Q: What surface does this minibinder cover on its target, cytochrome c6 from an unclassified Moorena?

Target: MDPAALAKSAQVFAGNCASCHAGGKNLINAQKTLKKDALEKYGMYSKDKIVYQITNGKPPMPAFKGRLKPDVITALADYVLYQADNGWQ

Starting binder: GEEFKFKEAKDFGRELRKAFRRVTRLIRKVAKDNPELEENLLNQFRNFQKILRELFKALGIDLKNLKDIEKNKEKIQRIIGESVKDFKKFVRKQ

Computed backbone of the complex, before any changes:
């Protein structure tokens, strides 16, 4: 992942996602984290599925369509997969 | 490291304001002499706060209702504590 894109996506993640997904966790459902093993277990280790869920939400996770542009949502999905592959360091 | 705790529901508002002021102070310290970074971090923190409020609304927890706050005290302390801690960690890396 491009270093500039990574830095930008980290800022967007901090402002939009980290309230629930701090450190790749899930503060609402402790099992359904953004870590690689949980993404695989729950069938979410897929860019398309992550894009879909960020776009449309899944209560209590809000929908981000209309808040974030589609290219920003795509970059967030790439960021989540990148971080999952690297252990959320 | 700081935990987010409050003794009684009536103390929640004061403790939350204190926690958020500590984040704002950290942002200003990290972004000293860099107004563009400071503005970016303050904007991200404002959005973080908005999403956090929407989360509690989606959970059916009215943060203006003392009975709701008391009933959900441990959940509120955990969610806010961990999310604020992580946001401060992000700020320190900037």

A: The binder's second and third helices cover a helical stretch of the target from Ala10 to Asn16, the following loop through Ser19, Lys25, Leu27 and Ile28, and loop residues Pro60, Phe64 and Arg67. All structures and outcomes here come from computation, not from laboratory measurement.

Q: What happens with phenylalanine 48 to glutamine and leucine 52 to threonine, in the binder's second helix?

A: The modelled interaction gets weaker. Both original side chains rest against target Ser19, and their replacements trade that packing for hydrogen bonds to it. Other packing on target Gly15 and Leu27 disappears too. The polar bonds apparently cannot repay the lost fit.

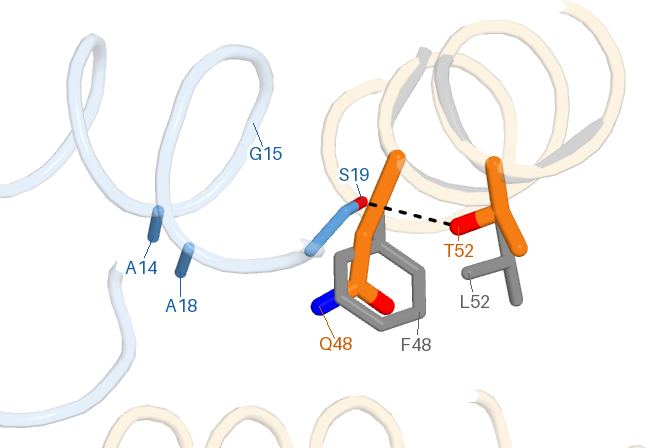
Phenylalanine 48 to glutamine and leucine 52 to threonine near target Gly15 and Ser19, with old side chains gray, new ones orange and target residues blue. Dashes in these pictures mark polar contacts in a single prediction; some don't hold up in repeat predictions, and the text doesn't count them.

Q: And phenylalanine 48 to aspartate alone?

A: The modelled interaction becomes much weaker, with no reliable binding arrangement. Phe48 makes a backbone hydrogen bond to target Gly15 and covers Ser19, a spot that probably suits a short, charged group poorly.

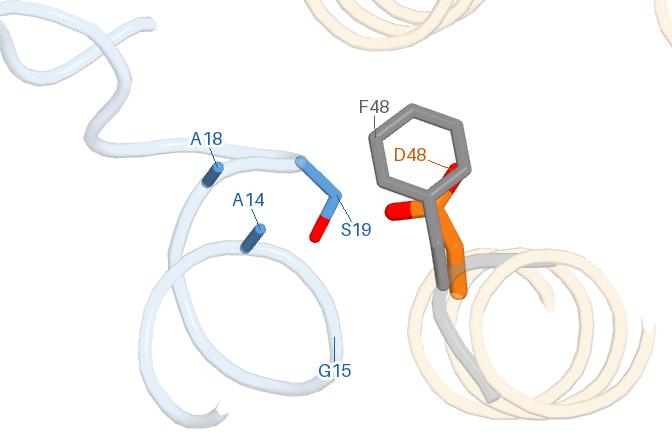
Phenylalanine 48 to aspartate near target Gly15 and Ser19.

Q: What about serine 83 to asparagine, in the third helix?

A: This step greatly weakens the modelled interaction, and the binder's placement becomes uncertain. Ser83 sits against target Ser19, where a larger side chain may lack room.

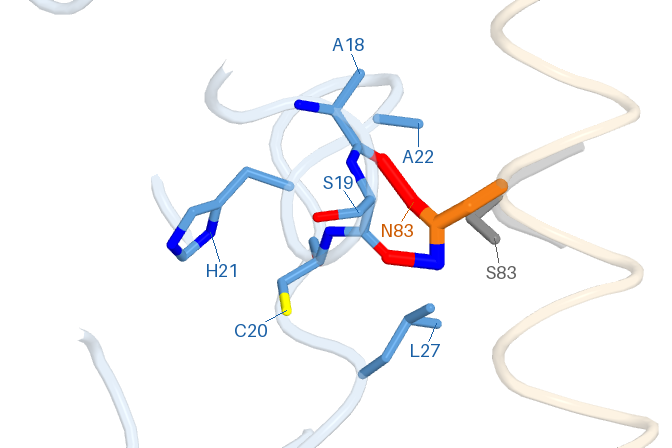
Serine 83 to asparagine near target Ala18, Ser19 and Ala22.

Q: How do phenylalanine 48 to threonine, glutamate 54 to tryptophan and glutamate 82 to methionine fare together?

A: They give a far weaker modelled interaction and no dependable complex. The ring at 48 goes, along with the acids that form salt bridges to target Arg67 and Lys25, so the blame cannot be assigned to one substitution.

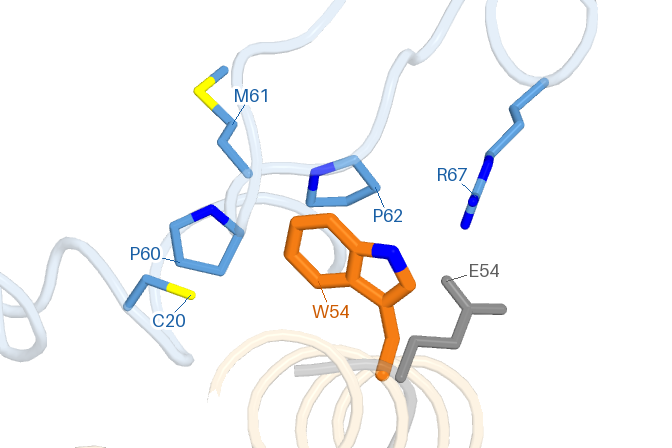
Glutamate 54 to tryptophan, overlaid on the baseline's pose, near target Pro60, Pro62 and Arg67.

Q: What of leucine 55 to phenylalanine, leucine 59 to glutamine and isoleucine 79 to methionine?

A: The modelled interaction weakens sharply, leaving no trustworthy structure. The original residues form a nonpolar cluster over target Cys20, Leu27, Ile28 and Pro60. Changing its shape and polarity together plausibly spoils the fit.

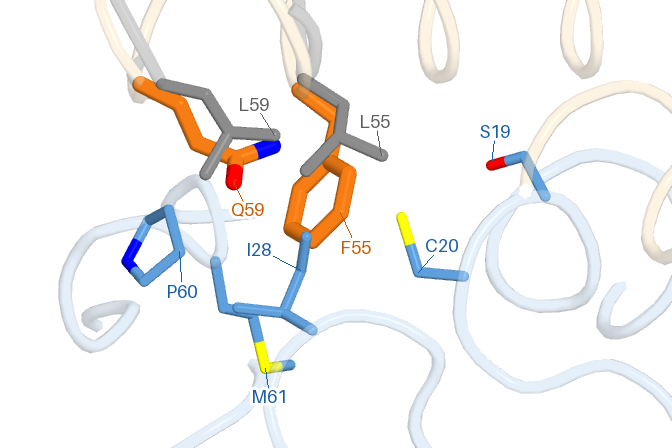
Leucine 55 to phenylalanine and leucine 59 to glutamine near target Cys20, Ile28 and Pro60.

Q: And isoleucine 79 to serine by itself?

A: Again the modelled interaction is much weaker, without a settled orientation. Ile79 reaches from the third helix to target Leu27 and Ile28, greasy side chains that a small, polar serine probably cannot cover.

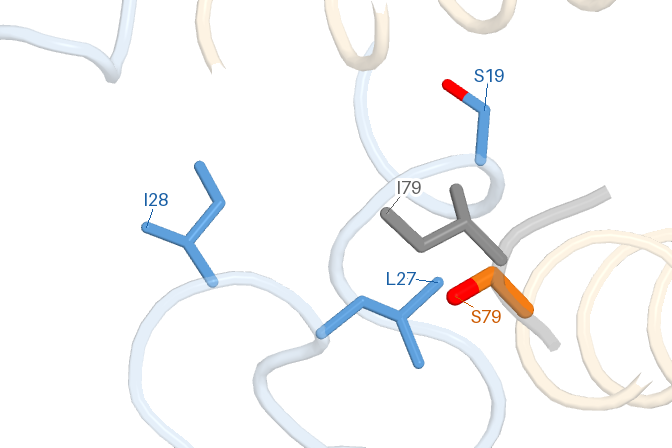
Isoleucine 79 to serine near target Leu27 and Ile28.

Q: What does isoleucine 51 to arginine do in the second helix?

A: It makes the modelled interaction much stronger, and this design replaces the start as the baseline. Isoleucine touches only target Phe64. Arginine keeps that contact while lying against target Asn16 and hydrogen bonding to it. Its reach seems to outweigh the nearby positive charge of target Arg67, and the loss of binder Asn47's bond to Asn16 and binder Leu55's contact with Cys20.

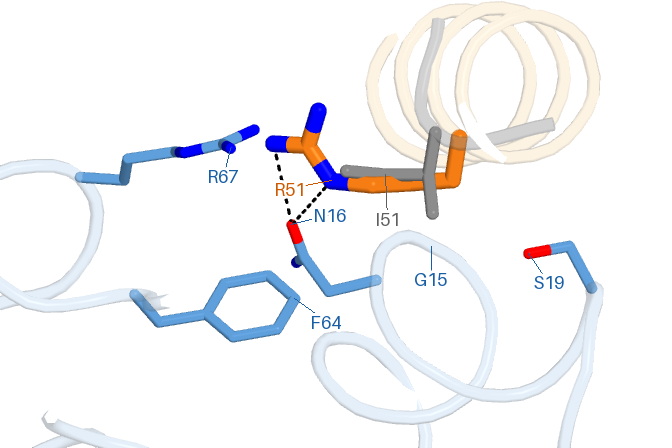
Isoleucine 51 to arginine near target Asn16, Phe64 and Arg67.

Q: How about leucine 59 to phenylalanine with aspartate 86 to phenylalanine?

A: The modelled interaction is about the same, so the baseline stays. Position 59 still meets target Ile28. Phe86 spreads over target Phe13, Ala18, Ala22 and Gly23 but gives up aspartate's hydrogen bond to the Gly23 backbone, perhaps an even trade.

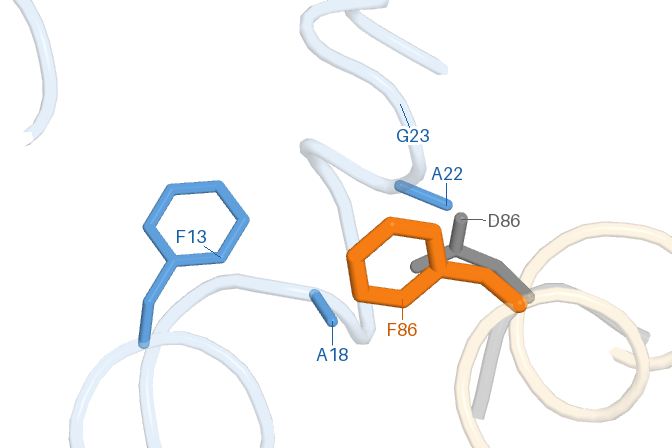
Aspartate 86 to phenylalanine near target Phe13, Ala18, Ala22 and Gly23.

Q: And glutamate 54 to alanine with aspartate 86 to glutamate?

A: A much weaker modelled interaction results. Ala54 loses the salt bridge to target Arg67, while Glu86 keeps touching target Ala22 but loses the Gly23 bond. Removing the acid at 54 may also leave binder Arg51 and target Arg67 repelling each other, though neither substitution is isolated.

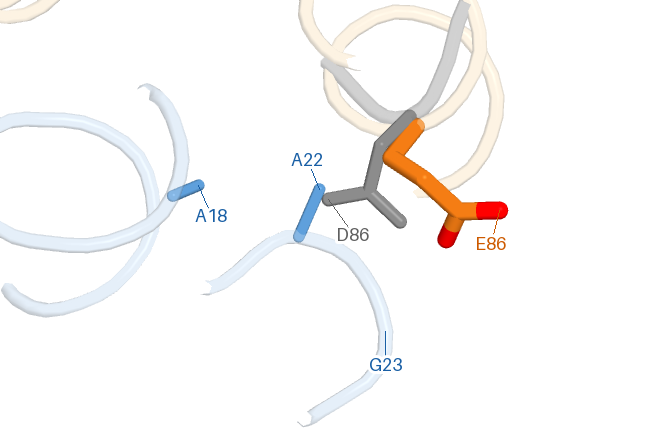
Aspartate 86 to glutamate near target Ala22 and Gly23.

Q: What about lysine 57 to glutamate, in the second helix?

A: The modelled interaction is essentially unchanged, and the substitution is not kept. Neither residue holds a lasting contact with the target, which likely explains why the charge reversal is tolerated.

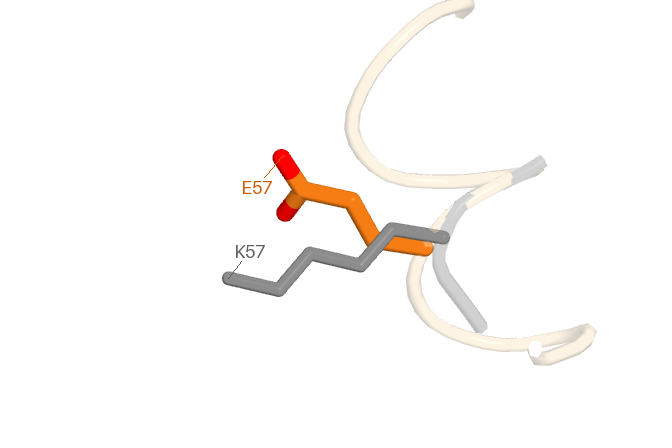
Lysine 57 to glutamate, with no target residue close enough to show.

Q: What follows from arginine 51 to histidine, aspartate 86 to phenylalanine and phenylalanine 90 to tyrosine?

A: The modelled interaction gets weaker. His51 retains the contacts with target Asn16 and Phe64, and Tyr90 those with Ala10, Gln11 and Ala14. Phe86 again swaps its hydrogen bond for wider packing, and binder Gln94 loses a hydrogen bond to target Gln11. The lost bonds may contribute, but no single cause stands out.

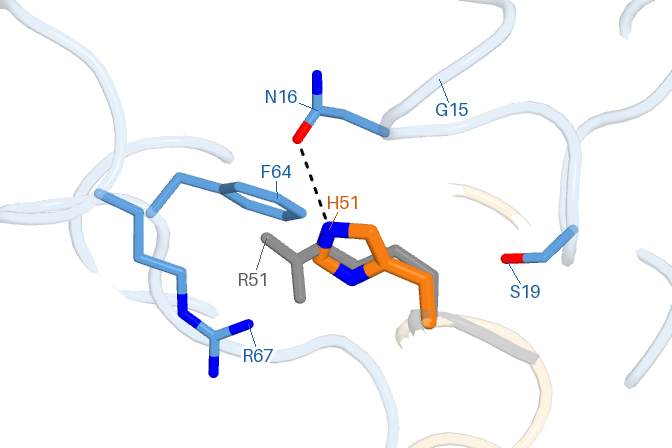
Arginine 51 to histidine near target Asn16, Phe64 and Arg67.

Q: And arginine 51 to phenylalanine, glutamate 82 to lysine and aspartate 86 to glutamate?

A: Together they leave the modelled interaction far weaker and the complex unresolved. Phenylalanine cannot make arginine's hydrogen bond to target Asn16, and Lys82 puts a positive charge where an acid pairs with target Lys25. Either could contribute, as could the longer acid at 86.

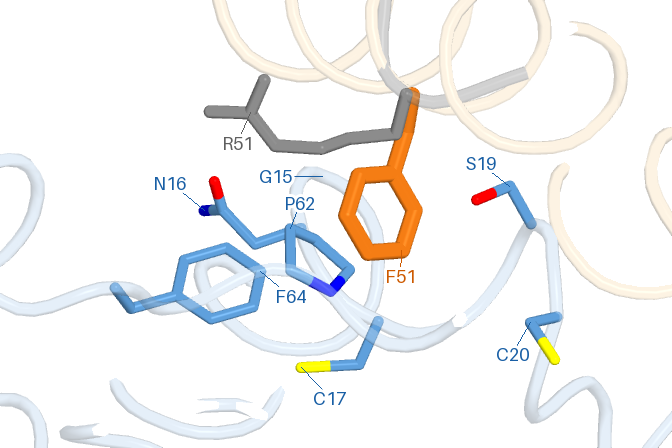
Arginine 51 to phenylalanine, overlaid on the baseline's pose, near target Asn16 and Phe64.

Q: How does leucine 55 to valine fare?

A: It weakens the modelled interaction. Valine keeps leucine's contact with target Ile28 and adds Ser19, so the contacts don't explain the decline. The shorter side chain may fill the space less well.

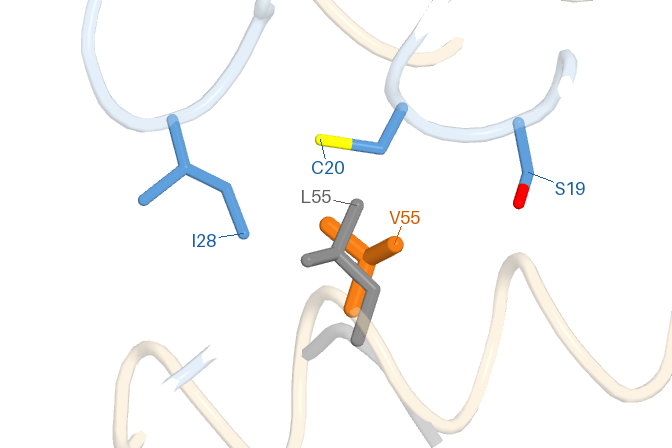
Leucine 55 to valine near target Ser19 and Ile28.

Q: What about leucine 66 to glutamate and glutamine 77 to lysine, in the third helix?

A: The modelled interaction gets stronger, and both join the baseline. Neither position steadily touches the target before or after, so any explanation, such as altered helix stability, is a guess.

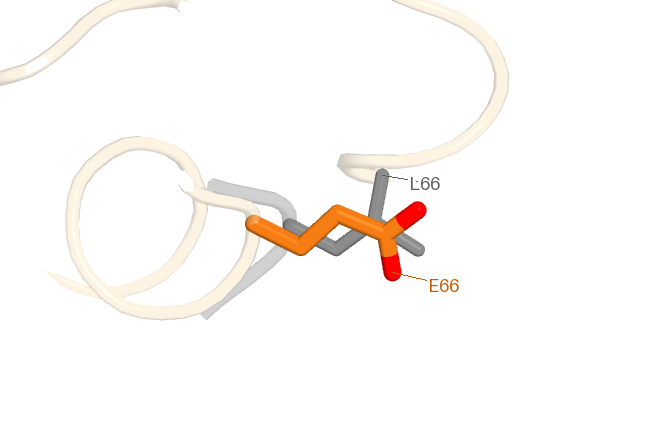
Leucine 66 to glutamate, with no target residue close enough to show.

Q: And glutamate 15 to alanine, asparagine 34 to aspartate and leucine 52 to glutamine?

A: This step strengthens the modelled interaction, and all three carry forward. Binder positions 15, in the first helix, and 34, in a loop, make no lasting target contact. Gln52 only grazes target Ser19, which leucine packs against. These contacts don't account for the gain.

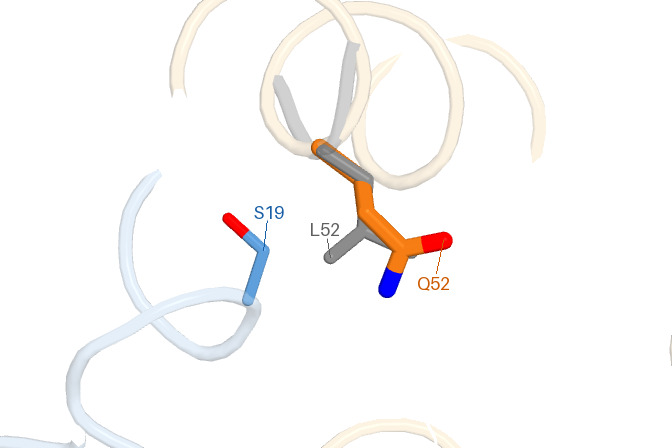
Leucine 52 to glutamine near target Ser19.

Q: What comes of asparagine 40 to aspartate, arginine 51 to methionine and aspartate 86 to glutamate?

A: The modelled interaction holds roughly level, and the baseline stands. Position 40 just brushes target Gln11 either way, and Glu86 touches Ala22 and Gly23 without aspartate's hydrogen bond. Met51 lies against target Asn16 and Phe64 with neither arginine's hydrogen bond nor its charge, suggesting that a long, flexible chain supplies much of the benefit there.

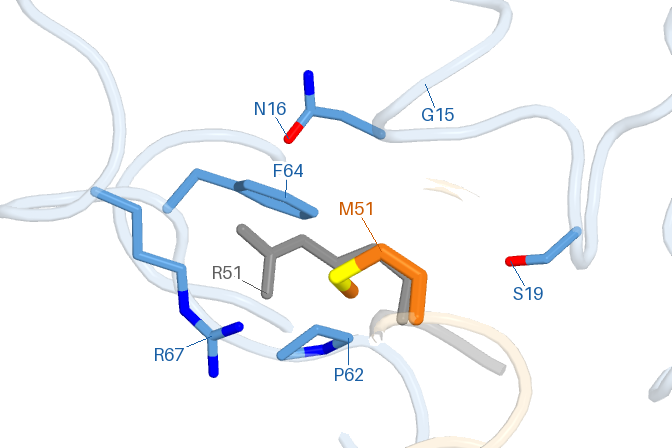
Arginine 51 to methionine near target Asn16, Phe64 and Arg67.

Q: And leucine 59 to methionine?

A: There is little change in the modelled interaction, so leucine stays. Both residues contact target Ile28, and binder Leu55 regains target Cys20. Position 59 appears to accept various nonpolar shapes.

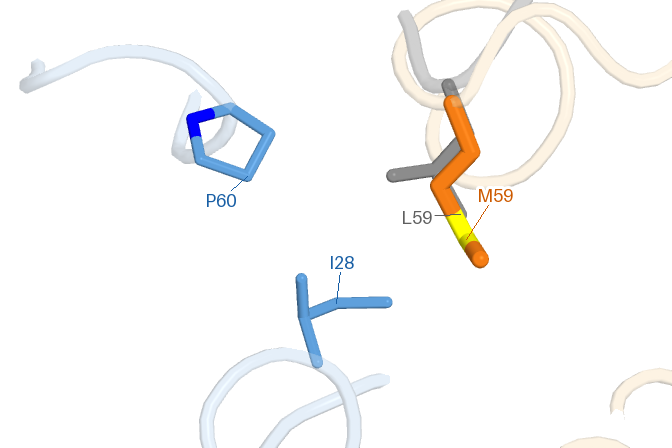
Leucine 59 to methionine near target Ile28 and Pro60.

Q: What about phenylalanine 48 to leucine with glutamate 82 to methionine?

A: The modelled interaction gets much weaker. Leu48 preserves the contacts with target Gly15 and Ser19. Met82 touches target Lys25 and Leu27 but forfeits the salt bridge, and binder Ile79 loses Leu27. The missing charge pair and missing ring are both plausible causes.

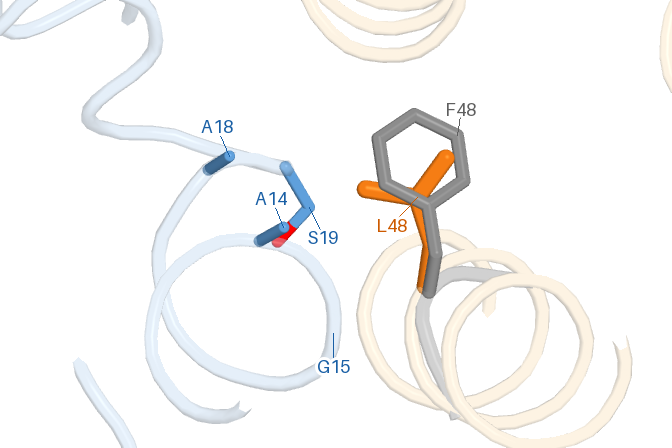
Phenylalanine 48 to leucine near target Gly15 and Ser19.

Q: Which design is best overall?

A: The one combining glutamate 15 to alanine, asparagine 34 to aspartate, isoleucine 51 to arginine, leucine 52 to glutamine, leucine 66 to glutamate and glutamine 77 to lysine. Its modelled interaction is much stronger than the starting binder's, and its interface is confidently predicted.

Sequence: GEEFKFKEAKDFGRALRKAFRRVTRLIRKVAKDDPELEENLLNQFRNFQKRQRELFKALGIDLKNEKDIEKNKEKIKRIIGESVKDFKKFVRKQ

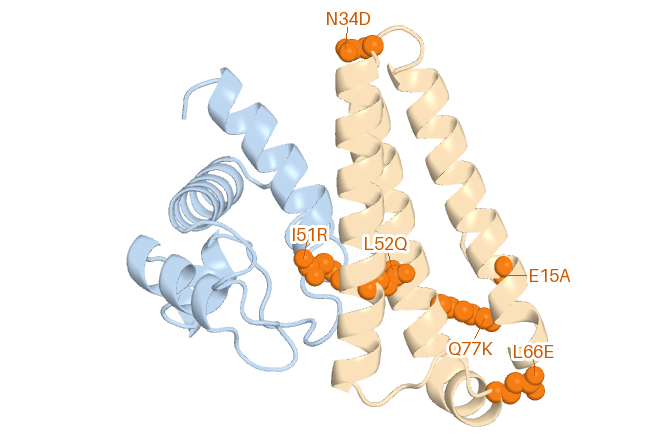
The final complex, with the target pale blue, the binder pale orange and side chains that differ from the start as orange spheres.

Q: What does this target want from a binder?

A: The predictions favor a long, flexible side chain at binder position 51, spanning target Asn16 and Phe64: arginine, or possibly methionine. Around target Ser19 they favor phenylalanine at 48 and a small serine at 83. Over target Leu27 and Ile28 they prefer nonpolar residues, with leucine at 55, isoleucine at 79 and more freedom at 59. Glutamates at 54 and 82, facing target Arg67 and Lys25, also appear valuable, although that evidence comes from combined substitutions.

They argue against removing those acids, replacing the ring at 48, enlarging 83, shortening 55 or making 79 small and polar.